Researcher: The target is a YARHG domain-containing protein from Sphingobacteriaceae. Its site is built from several helices and a loop, with aromatic, aliphatic and charged side chains, and the binder is an 82-residue helical minibinder.

Target sequence: MRKLILLILMLCGFTTFAQKKTKDLNYYYYSAKQDPSFVAYLKAKKEFDDKKTDFRLPKSEEAVREIEQNRDKIMRNEKTYAEFLSKHGMKNAGEYSSLWFGQLTALKSFLKKNPEFSSLSAKERQDIIDKWYFSGEFK

Starting binder: SMTKKQRKRMKRLKKKAKKIAKEILAALSSSGSSLSSSSVEKQDELAQIVVDYLRENGDDDEPLTYEEMLLLHEYALYHFPN

Predicted structure:
């Protein structure tokens, strides 16, 4: 009786896990593109990626030491990161920080609206993002 | 805002990212490669290798979130010289 109960519990666990896995990646793939917040994220990511080569991160020993020791304070928000970058000599630091936090903010908005996307593995999430991003098929 | 648990996890991940970046630099130096004039694209590629390694070789029960990967990528860039 106890061995049968344990087997039933294990099967229920596998069935529950299998039910979550029967939502195949095609469902998440096509549903993500229909969400305006996902499209907004892809656009923000592309804008940052297209423009980031116009900037040089400050990599002096002092700058590296500061961000190593104080990353959470330095990268708390757009303003604090821009101040750090400007302090260490980045031209147009406000623009860089705005672009970087722009993609982060868009990502957070998408994930908040789509908590089920968080149930995917990191690889599954990245594969979906990359497939749409590199396709260029987002407005 | 990060919780105390998330902050501690991120601190551990940053420490690993720095270690991996230093190992990459050491390997490149051994092969005779110069890093004194790395392009933005090359640095971005190296930072992605750091993040990919952490993703594949994490000891945590929780996988890296995409937010964590973005933060770790940006952090890793500081360890590859211009």
């Amino acid at each position: 009786m106890r061995k049968l109960i344990l087997l039933i519990l294990m099967l229920c666990g596998f069935t529950t896990f299998a039910q979550k896995k029967t939502k195949d990646l095609n469902y998440y793939y096509y549903s993500a593109k229909q969400d305006p917040s996902f499209v907004a994220y892809l656009k923000a990511k592309k804008e940052f990626d297209d423009k980031k080569t116009d900037f040089r991160l400050p990599k002096s020993e002092e700058a590296v030491r500061e961000i190593e020791q104080n990353r959470d304070k330095i990268m708390r928000n757009e303003k604090t990161y821009a101040e750090f970058l400007s302090k260490h000599g980045m031209k147009n630091a406000g623009e860089y920080s705005s672009l970087w936090f722009g993609q982060l903010t868009a990502l957070k908005s998408f994930l908040k609206k789509n908590p089920e996307f968080s149930s995917l593995s990191a690889k599954e999430r990245q594969d979906i993002i990359d497939k749409w991003y590199f396709s260029g098929e987002f407005k | 805002s990060m919780t105390k648990k998330q902050r501690k996890r991120m601190k551990r991940l940053k420490k690993k990212a720095k270690k991996i970046a230093k190992e990459i630099l050491a390997a490149l130096s051994s092969s005779g490669s110069s890093l004194s004039s790395s392009s933005v694209e090359k640095q971005d590629e190296l930072a992605q290798i750091v993040v990919d390694y952490l993703r594949e070789n994490g000891d945590d029960d929780e996988p890296l979130t995409y937010e964590e990967m973005l933060l770790l990528h940006e952090y890793a860039l500081y360890h590859f010289p211009n």

Modeller: Every structure and binding outcome here is a prediction, with no experimental measurement behind it.

Researcher: Take Y to E at position 66, in binder helix 3, where the tyrosine rests against target L107, Q126 and I129. Is the interaction likely to be reinforced?

Modeller: Yes, it is predicted to be reinforced, and this design becomes the current lead. The glutamate still touches target L107 and forms a salt bridge with R125, while binder E67 loses its bridge to target K108. The benefit may come from shedding a bulky ring rather than from the new charge pair.

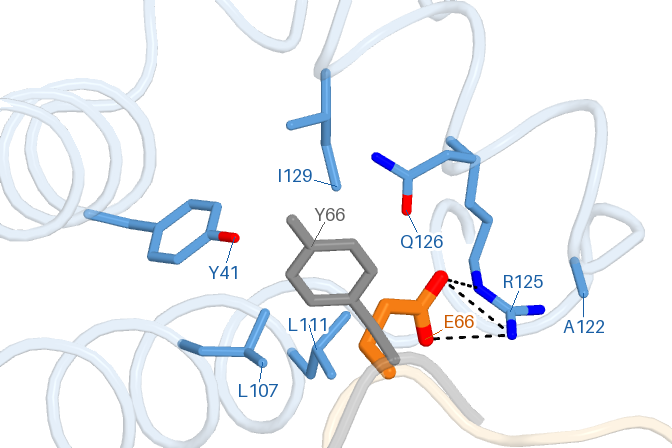
Y to E at position 66, with the old side chain gray, the new one orange, and target residues including L107, R125, Q126 and I129 blue. The close-ups each come from a single predicted structure, whose polar contacts are dashed; some don't hold up in repeat predictions, and the text doesn't count them.

Researcher: In binder helix 1, K14 lies against target R71. With K to D at position 14, is the design a stronger binder than the current lead?

Modeller: Yes, it is modelled as stronger, so the current lead now carries both D14 and E66. The aspartate makes a salt bridge with target R71. Lysine puts two positive charges close together, and relieving that repulsion probably explains the gain.

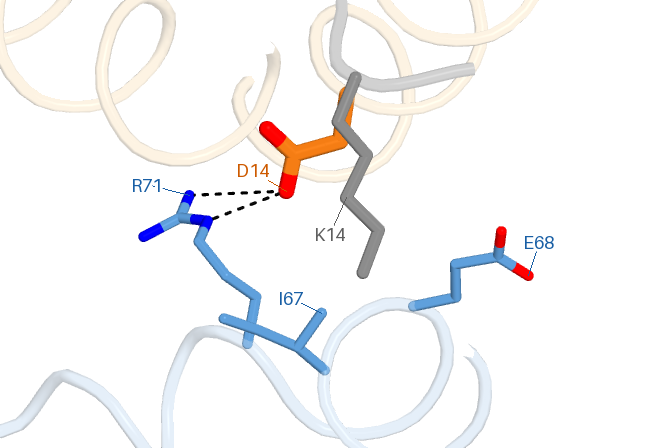
K to D at position 14, with target I67, E68 and R71.

Researcher: Binder E74, in helix 3, touches target M75 and hydrogen-bonds to Y81, Y96 and W100. Should E to S at position 74 go into affinity maturation?

Modeller: It is optional; predicted binding seems unaffected, and the current lead keeps glutamate. Serine retains only a contact with target W100. New backbone hydrogen bonds, linking binder S38 to target R56 and binder Y75 to target R71, may offset the lost network.

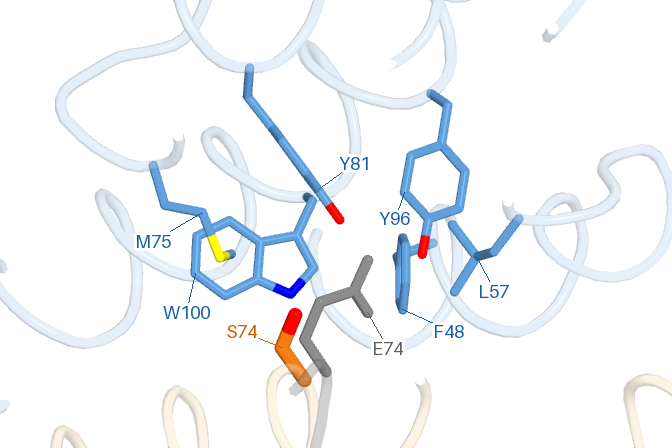
E to S at position 74, with target M75, Y81, Y96 and W100.

Researcher: The binder's terminal N82 hydrogen-bonds to target K59 and the backbone of L57. Is N to Q at position 82 a gain or a loss?

Modeller: Seemingly neither; the prediction is a wash. Glutamine keeps the backbone bond and still leans on target K59, though without that hydrogen bond. This suggests the lost bond contributes little.

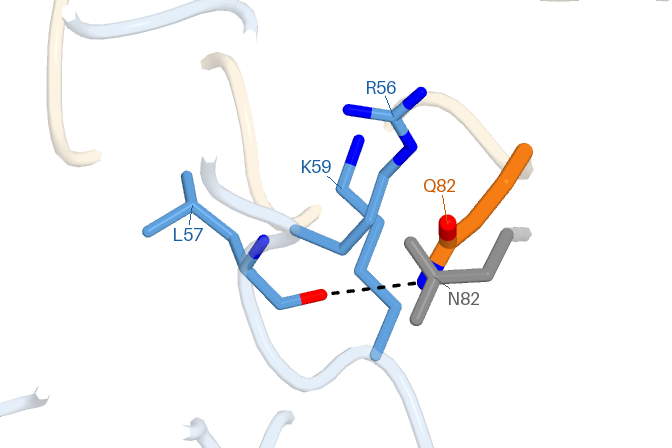
N to Q at position 82, beside target R56, L57 and K59.

Researcher: Back at the glutamate bonded to target Y81, Y96 and W100, would E to Q at position 74 tighten or loosen the grip?

Modeller: Neither, as computed. Glutamine preserves those hydrogen bonds and the contact with target M75. Its amide can accept hydrogen bonds much as a carboxylate does, so the negative charge appears unnecessary.

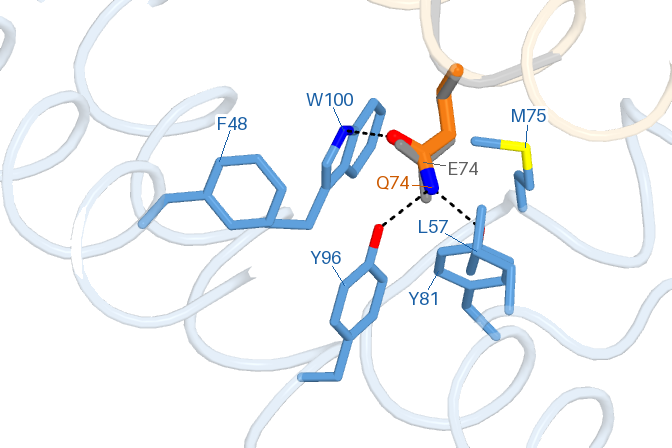
E to Q at position 74, among target M75, Y81, Y96 and W100.

Researcher: Binder E66 touches target L107 and pairs with R125. Is E to A at position 66 likely to reinforce the interaction?

Modeller: No, it is expected to stay as is, and E66 remains. Alanine touches both target residues without a salt bridge. Since it does as well as glutamate, the earlier gain more plausibly comes from removing tyrosine, whose ring may fit this spot poorly.

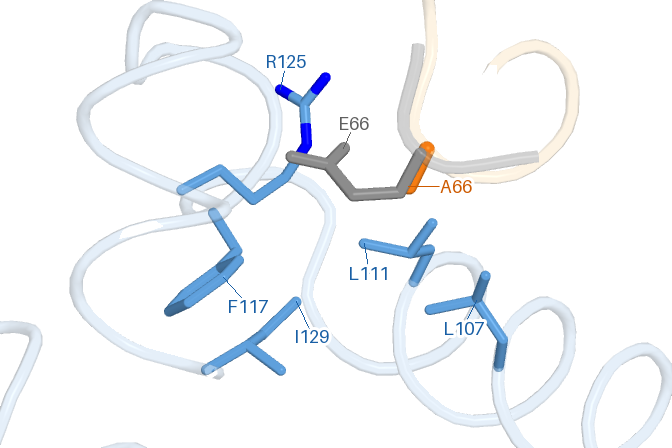
E to A at position 66, with target L107, L111 and R125.

Researcher: Binder Y75, in helix 3, lies across target I67, E68 and R71. Does Y to F at position 75 give a stronger binder than the current lead?

Modeller: No, an equivalent one in the predictions. Phenylalanine meets the same residues, so the ring probably supplies the packing with little help from the hydroxyl.

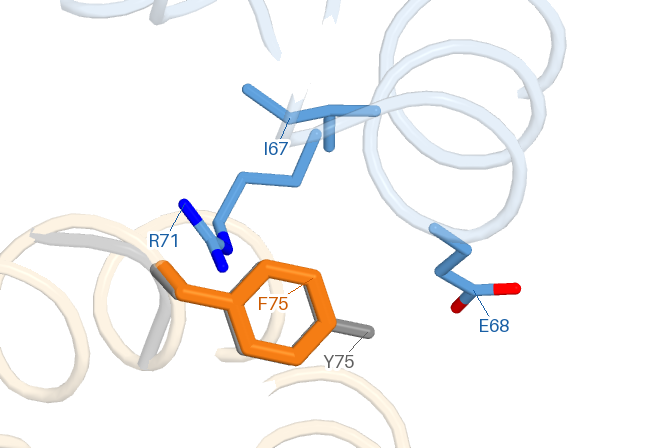
Y to F at position 75, alongside target I67, E68 and R71.

Researcher: On the same helix, binder E67 contacts target L104 and K108. Does E to M at position 67 belong in affinity maturation?

Modeller: It is optional, as modelled binding seems unaffected. Methionine keeps both neighbours and also reaches target L107. A nonpolar chain suits those leucines, but the added contact brings no evident benefit.

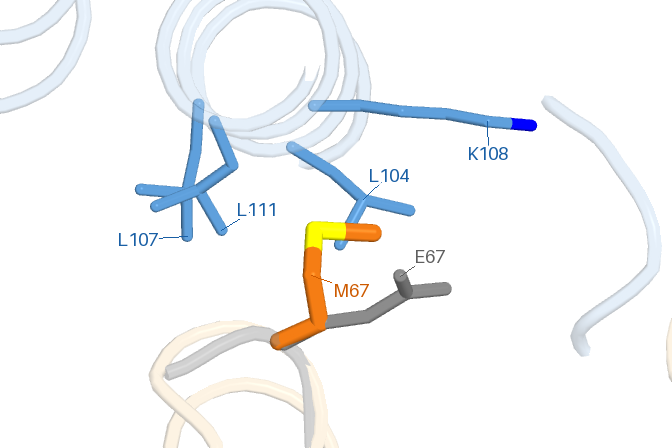
E to M at position 67, with target L104, L107 and K108.

Researcher: Binder L70, also in helix 3, nestles against target W100, Q103 and L104. In your view, is L to A at position 70 a gain or a loss?

Modeller: Seemingly neither, going by the prediction. Alanine only grazes target W100 and L104. Meanwhile binder E66 reaches target L111, and binder E67 regains its salt bridge with target K108, which might compensate for the missing bulk.

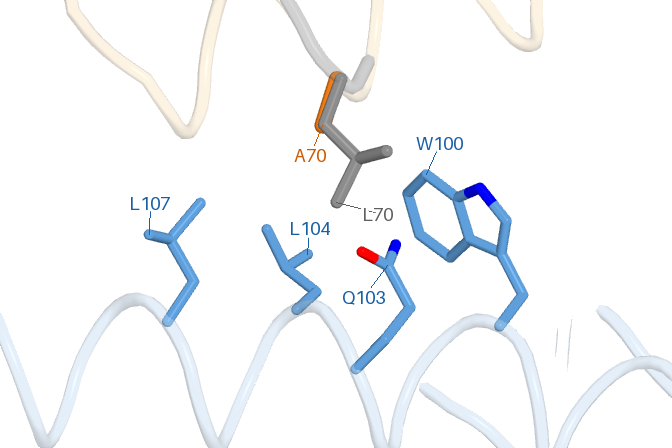
L to A at position 70, near target W100, Q103 and L104.

Researcher: In helix 1, binder K18 forms a salt bridge with target E68. Would K to H at position 18 tighten or loosen the hold?

Modeller: Likely neither; the computed hold is about the same. Histidine, usually uncharged at neutral pH, hydrogen-bonds to the same glutamate. A polar contact seems to serve as well as the charge pair.

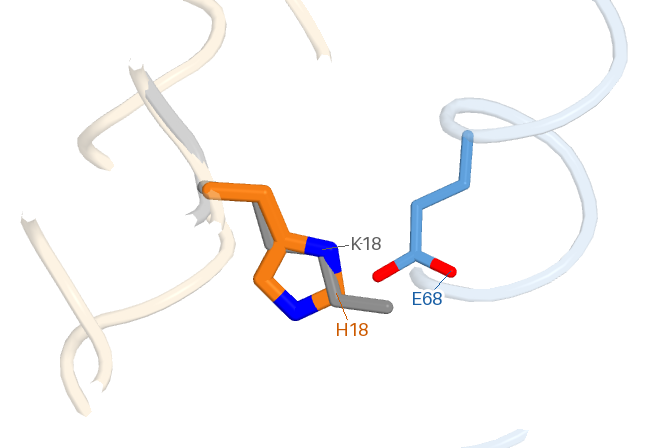
K to H at position 18, with target E68.

Researcher: Binder D14 pairs with target R71. Is the interaction likely to be reinforced by D to A at position 14?

Modeller: No, it is predicted to be left as is, and D14 stays. Alanine simply rests against the arginine. Giving up the salt bridge has no apparent cost, which supports the idea that what matters here is being rid of lysine's positive charge.

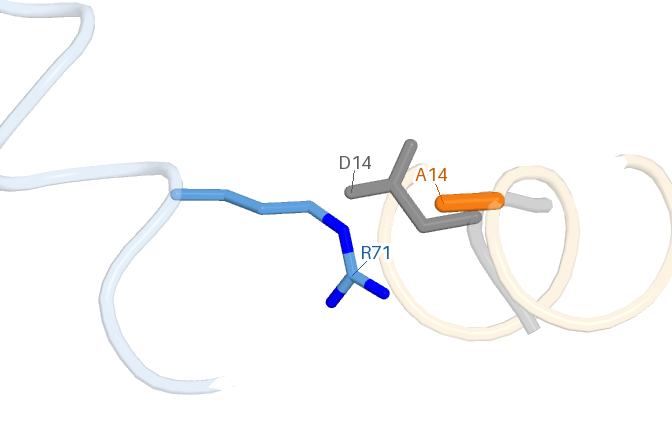
D to A at position 14, with target R71.

Researcher: Binder L71, in helix 3, sits against target W100. With L to T at position 71, is the design stronger than the current lead?

Modeller: No, it is modelled as equivalent. Threonine hardly reaches the tryptophan. Binder Y75 trades target I67 and E68 for M75 and a backbone hydrogen bond with R71, and binder H79 hydrogen-bonds to target E68. These shifts may balance the lost packing.

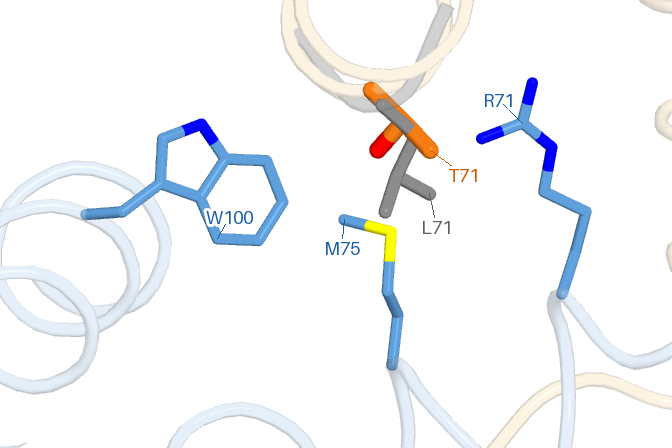
L to T at position 71, near target R71, M75 and W100.

Researcher: Consider binder E66 again, with its contacts to target L107 and R125. Should E to D at position 66 go into affinity maturation?

Modeller: It is optional; expected binding is about the same. Aspartate keeps the salt bridge to target R125 and touches both L107 and L111, while binder E67 pairs with target K108. The result fits the inference that this position accepts various side chains smaller than tyrosine.

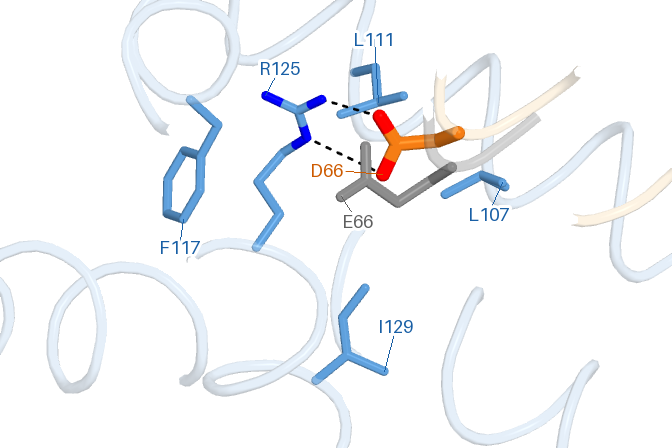
E to D at position 66, with target L107, L111 and R125.

Researcher: Binder R55, in helix 2, just brushes target Q126. Is R to H at position 55 a gain or a loss for binding?

Modeller: It is predicted to be a wash. Histidine makes only a glancing contact, now with target A122. The position probably lies too near the edge of the interface to matter much.

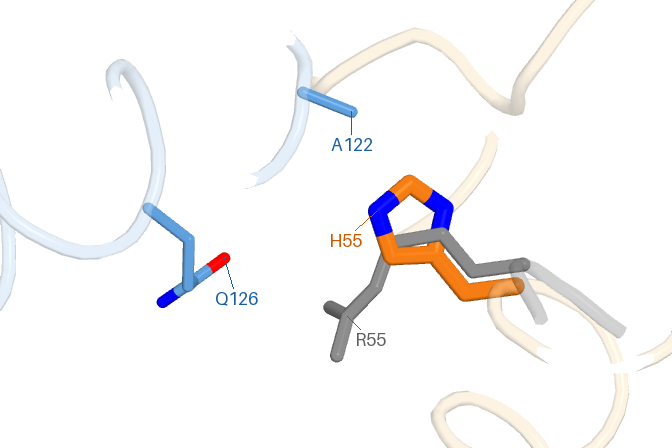
R to H at position 55, near target A122 and Q126.

Researcher: For the binder leucine against target W100, Q103 and L104, would L to M at position 70 tighten or loosen the grip?

Modeller: Neither is expected. Methionine holds those contacts and extends to target L107. With alanine, leucine and methionine all faring alike, the amount of packing here does not seem to be limiting.

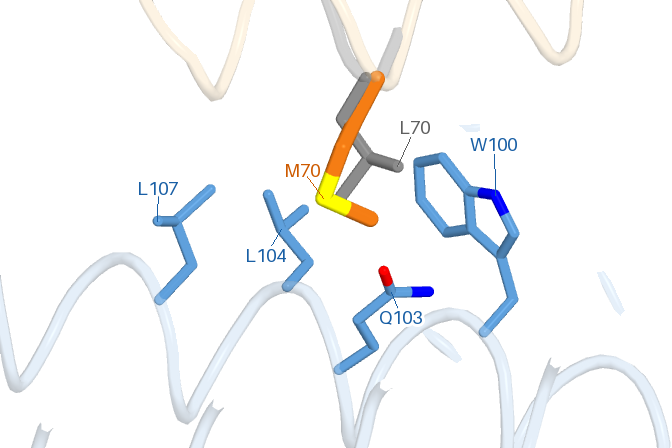
L to M at position 70, with target W100, Q103, L104 and L107.

Researcher: R to D at position 55 reverses the charge of the residue that skims target Q126. Is that likely to reinforce the interaction?

Modeller: No, the computed interaction stays much as it is. Aspartate scarcely meets target A122. Tolerance of either charge again suggests a peripheral position.

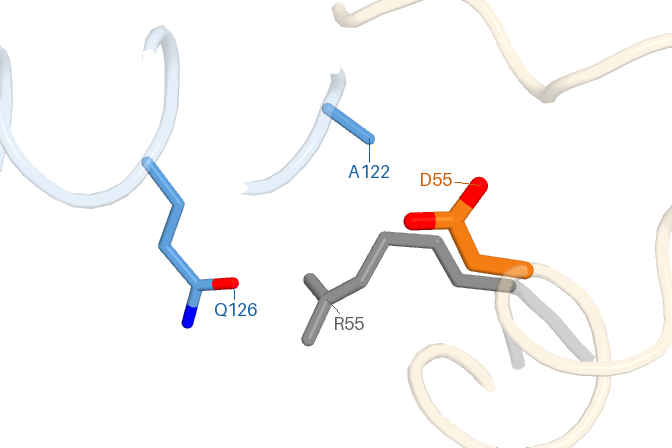
R to D at position 55, near target A122 and Q126.

Researcher: Binder V40, in helix 2, touches target K52, T53 and R56. Does V to L at position 40 make a stronger binder than the current lead?

Modeller: No, the two are predicted to be equivalent. Leucine keeps target K52 and T53 but loses R56. Either aliphatic side chain appears adequate against this largely polar patch.

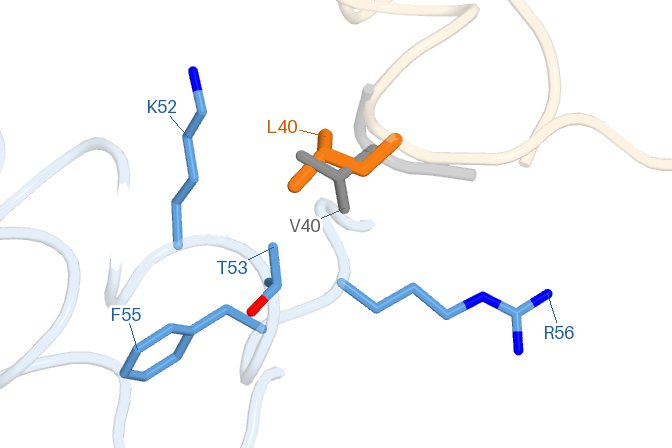
V to L at position 40, with target K52, T53, F55 and R56.

Researcher: In helix 1, binder R7 lies against target D72. Should R to S at position 7 be taken into affinity maturation?

Modeller: That is optional; binding seems unaffected in the prediction. Serine hydrogen-bonds to the aspartate, so a short polar contact may stand in for the long arginine's packing.

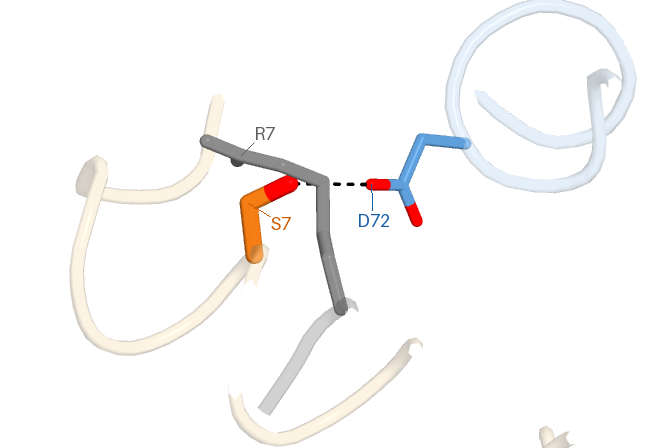
R to S at position 7, with target D72.

Researcher: And the binder glutamate beside target L104 and K108: is E to L at position 67 a gain or a loss?

Modeller: Seemingly neither, as modelled. Leucine keeps both contacts and adds target L107, just as methionine does. Extra nonpolar contact here apparently offers no net advantage over glutamate.

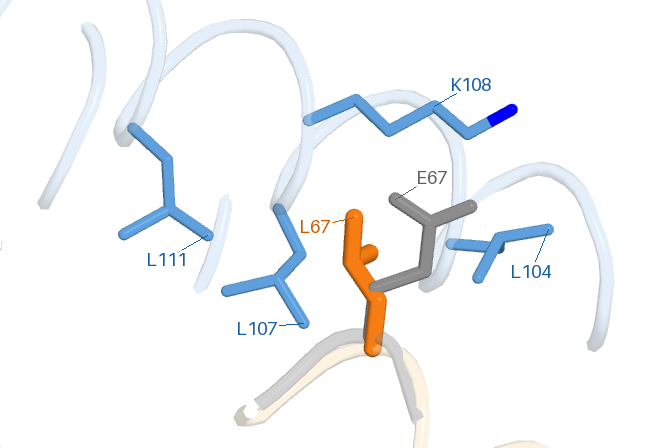
E to L at position 67, with target L104, L107 and K108.

Researcher: Which design comes out best overall?

Modeller: The current lead, which carries only Y to E at position 66 and K to D at position 14. It is predicted to bind far better than the start, and its interface is modelled with confidence.

Final binder: SMTKKQRKRMKRLDKKAKKIAKEILAALSSSGSSLSSSSVEKQDELAQIVVDYLRENGDDDEPLTEEEMLLLHEYALYHFPN

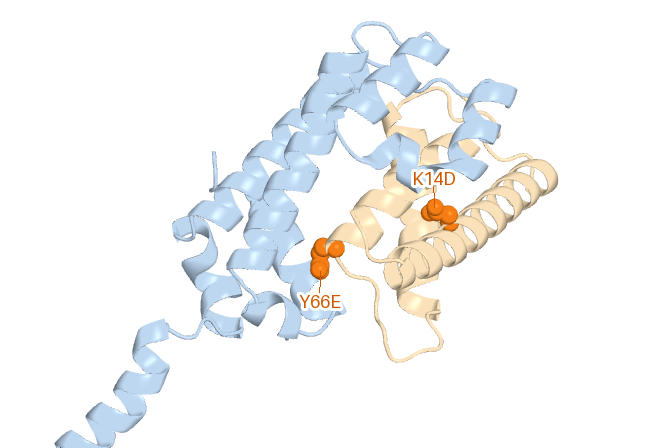
The whole final complex, with the target pale blue, the binder pale orange, and the changed binder side chains D14 and E66 as orange spheres.

Researcher: What does this target want from a binder?

Modeller: The predictions favor a helix laid along its nonpolar and aromatic surface. In binder helix 3, L70 and L71 cover target W100, E74 hydrogen-bonds to target Y81, Y96 and W100, and Y75, L77 and Y78 together pack against target L57, I67 and F84. Around these, binder Q43 and the C-terminal residues hydrogen-bond to target K59, binder D44 pairs with target K52, and binder K18 with target E68. Positions 43, 44, 77 and 78 are never varied, so their importance is inferred from contacts alone.

The clearest predicted preferences concern what to avoid: lysine at binder position 14, facing target R71, and bulky tyrosine at position 66, near target L107 and R125. Aspartate or alanine suits the first, and glutamate, aspartate or alanine the second, so neither salt bridge looks essential.

Elsewhere the binder has latitude, with glutamate, glutamine or serine at 74, tyrosine or phenylalanine at 75, and smaller side chains at 70 or 71, although changes tolerated singly may not be tolerated together. Added nonpolar contact at 67 or 70 brings no predicted gain. The predictions favor keeping the helix 3 face while clearing like charge and ill-fitting bulk from beside those two target arginines.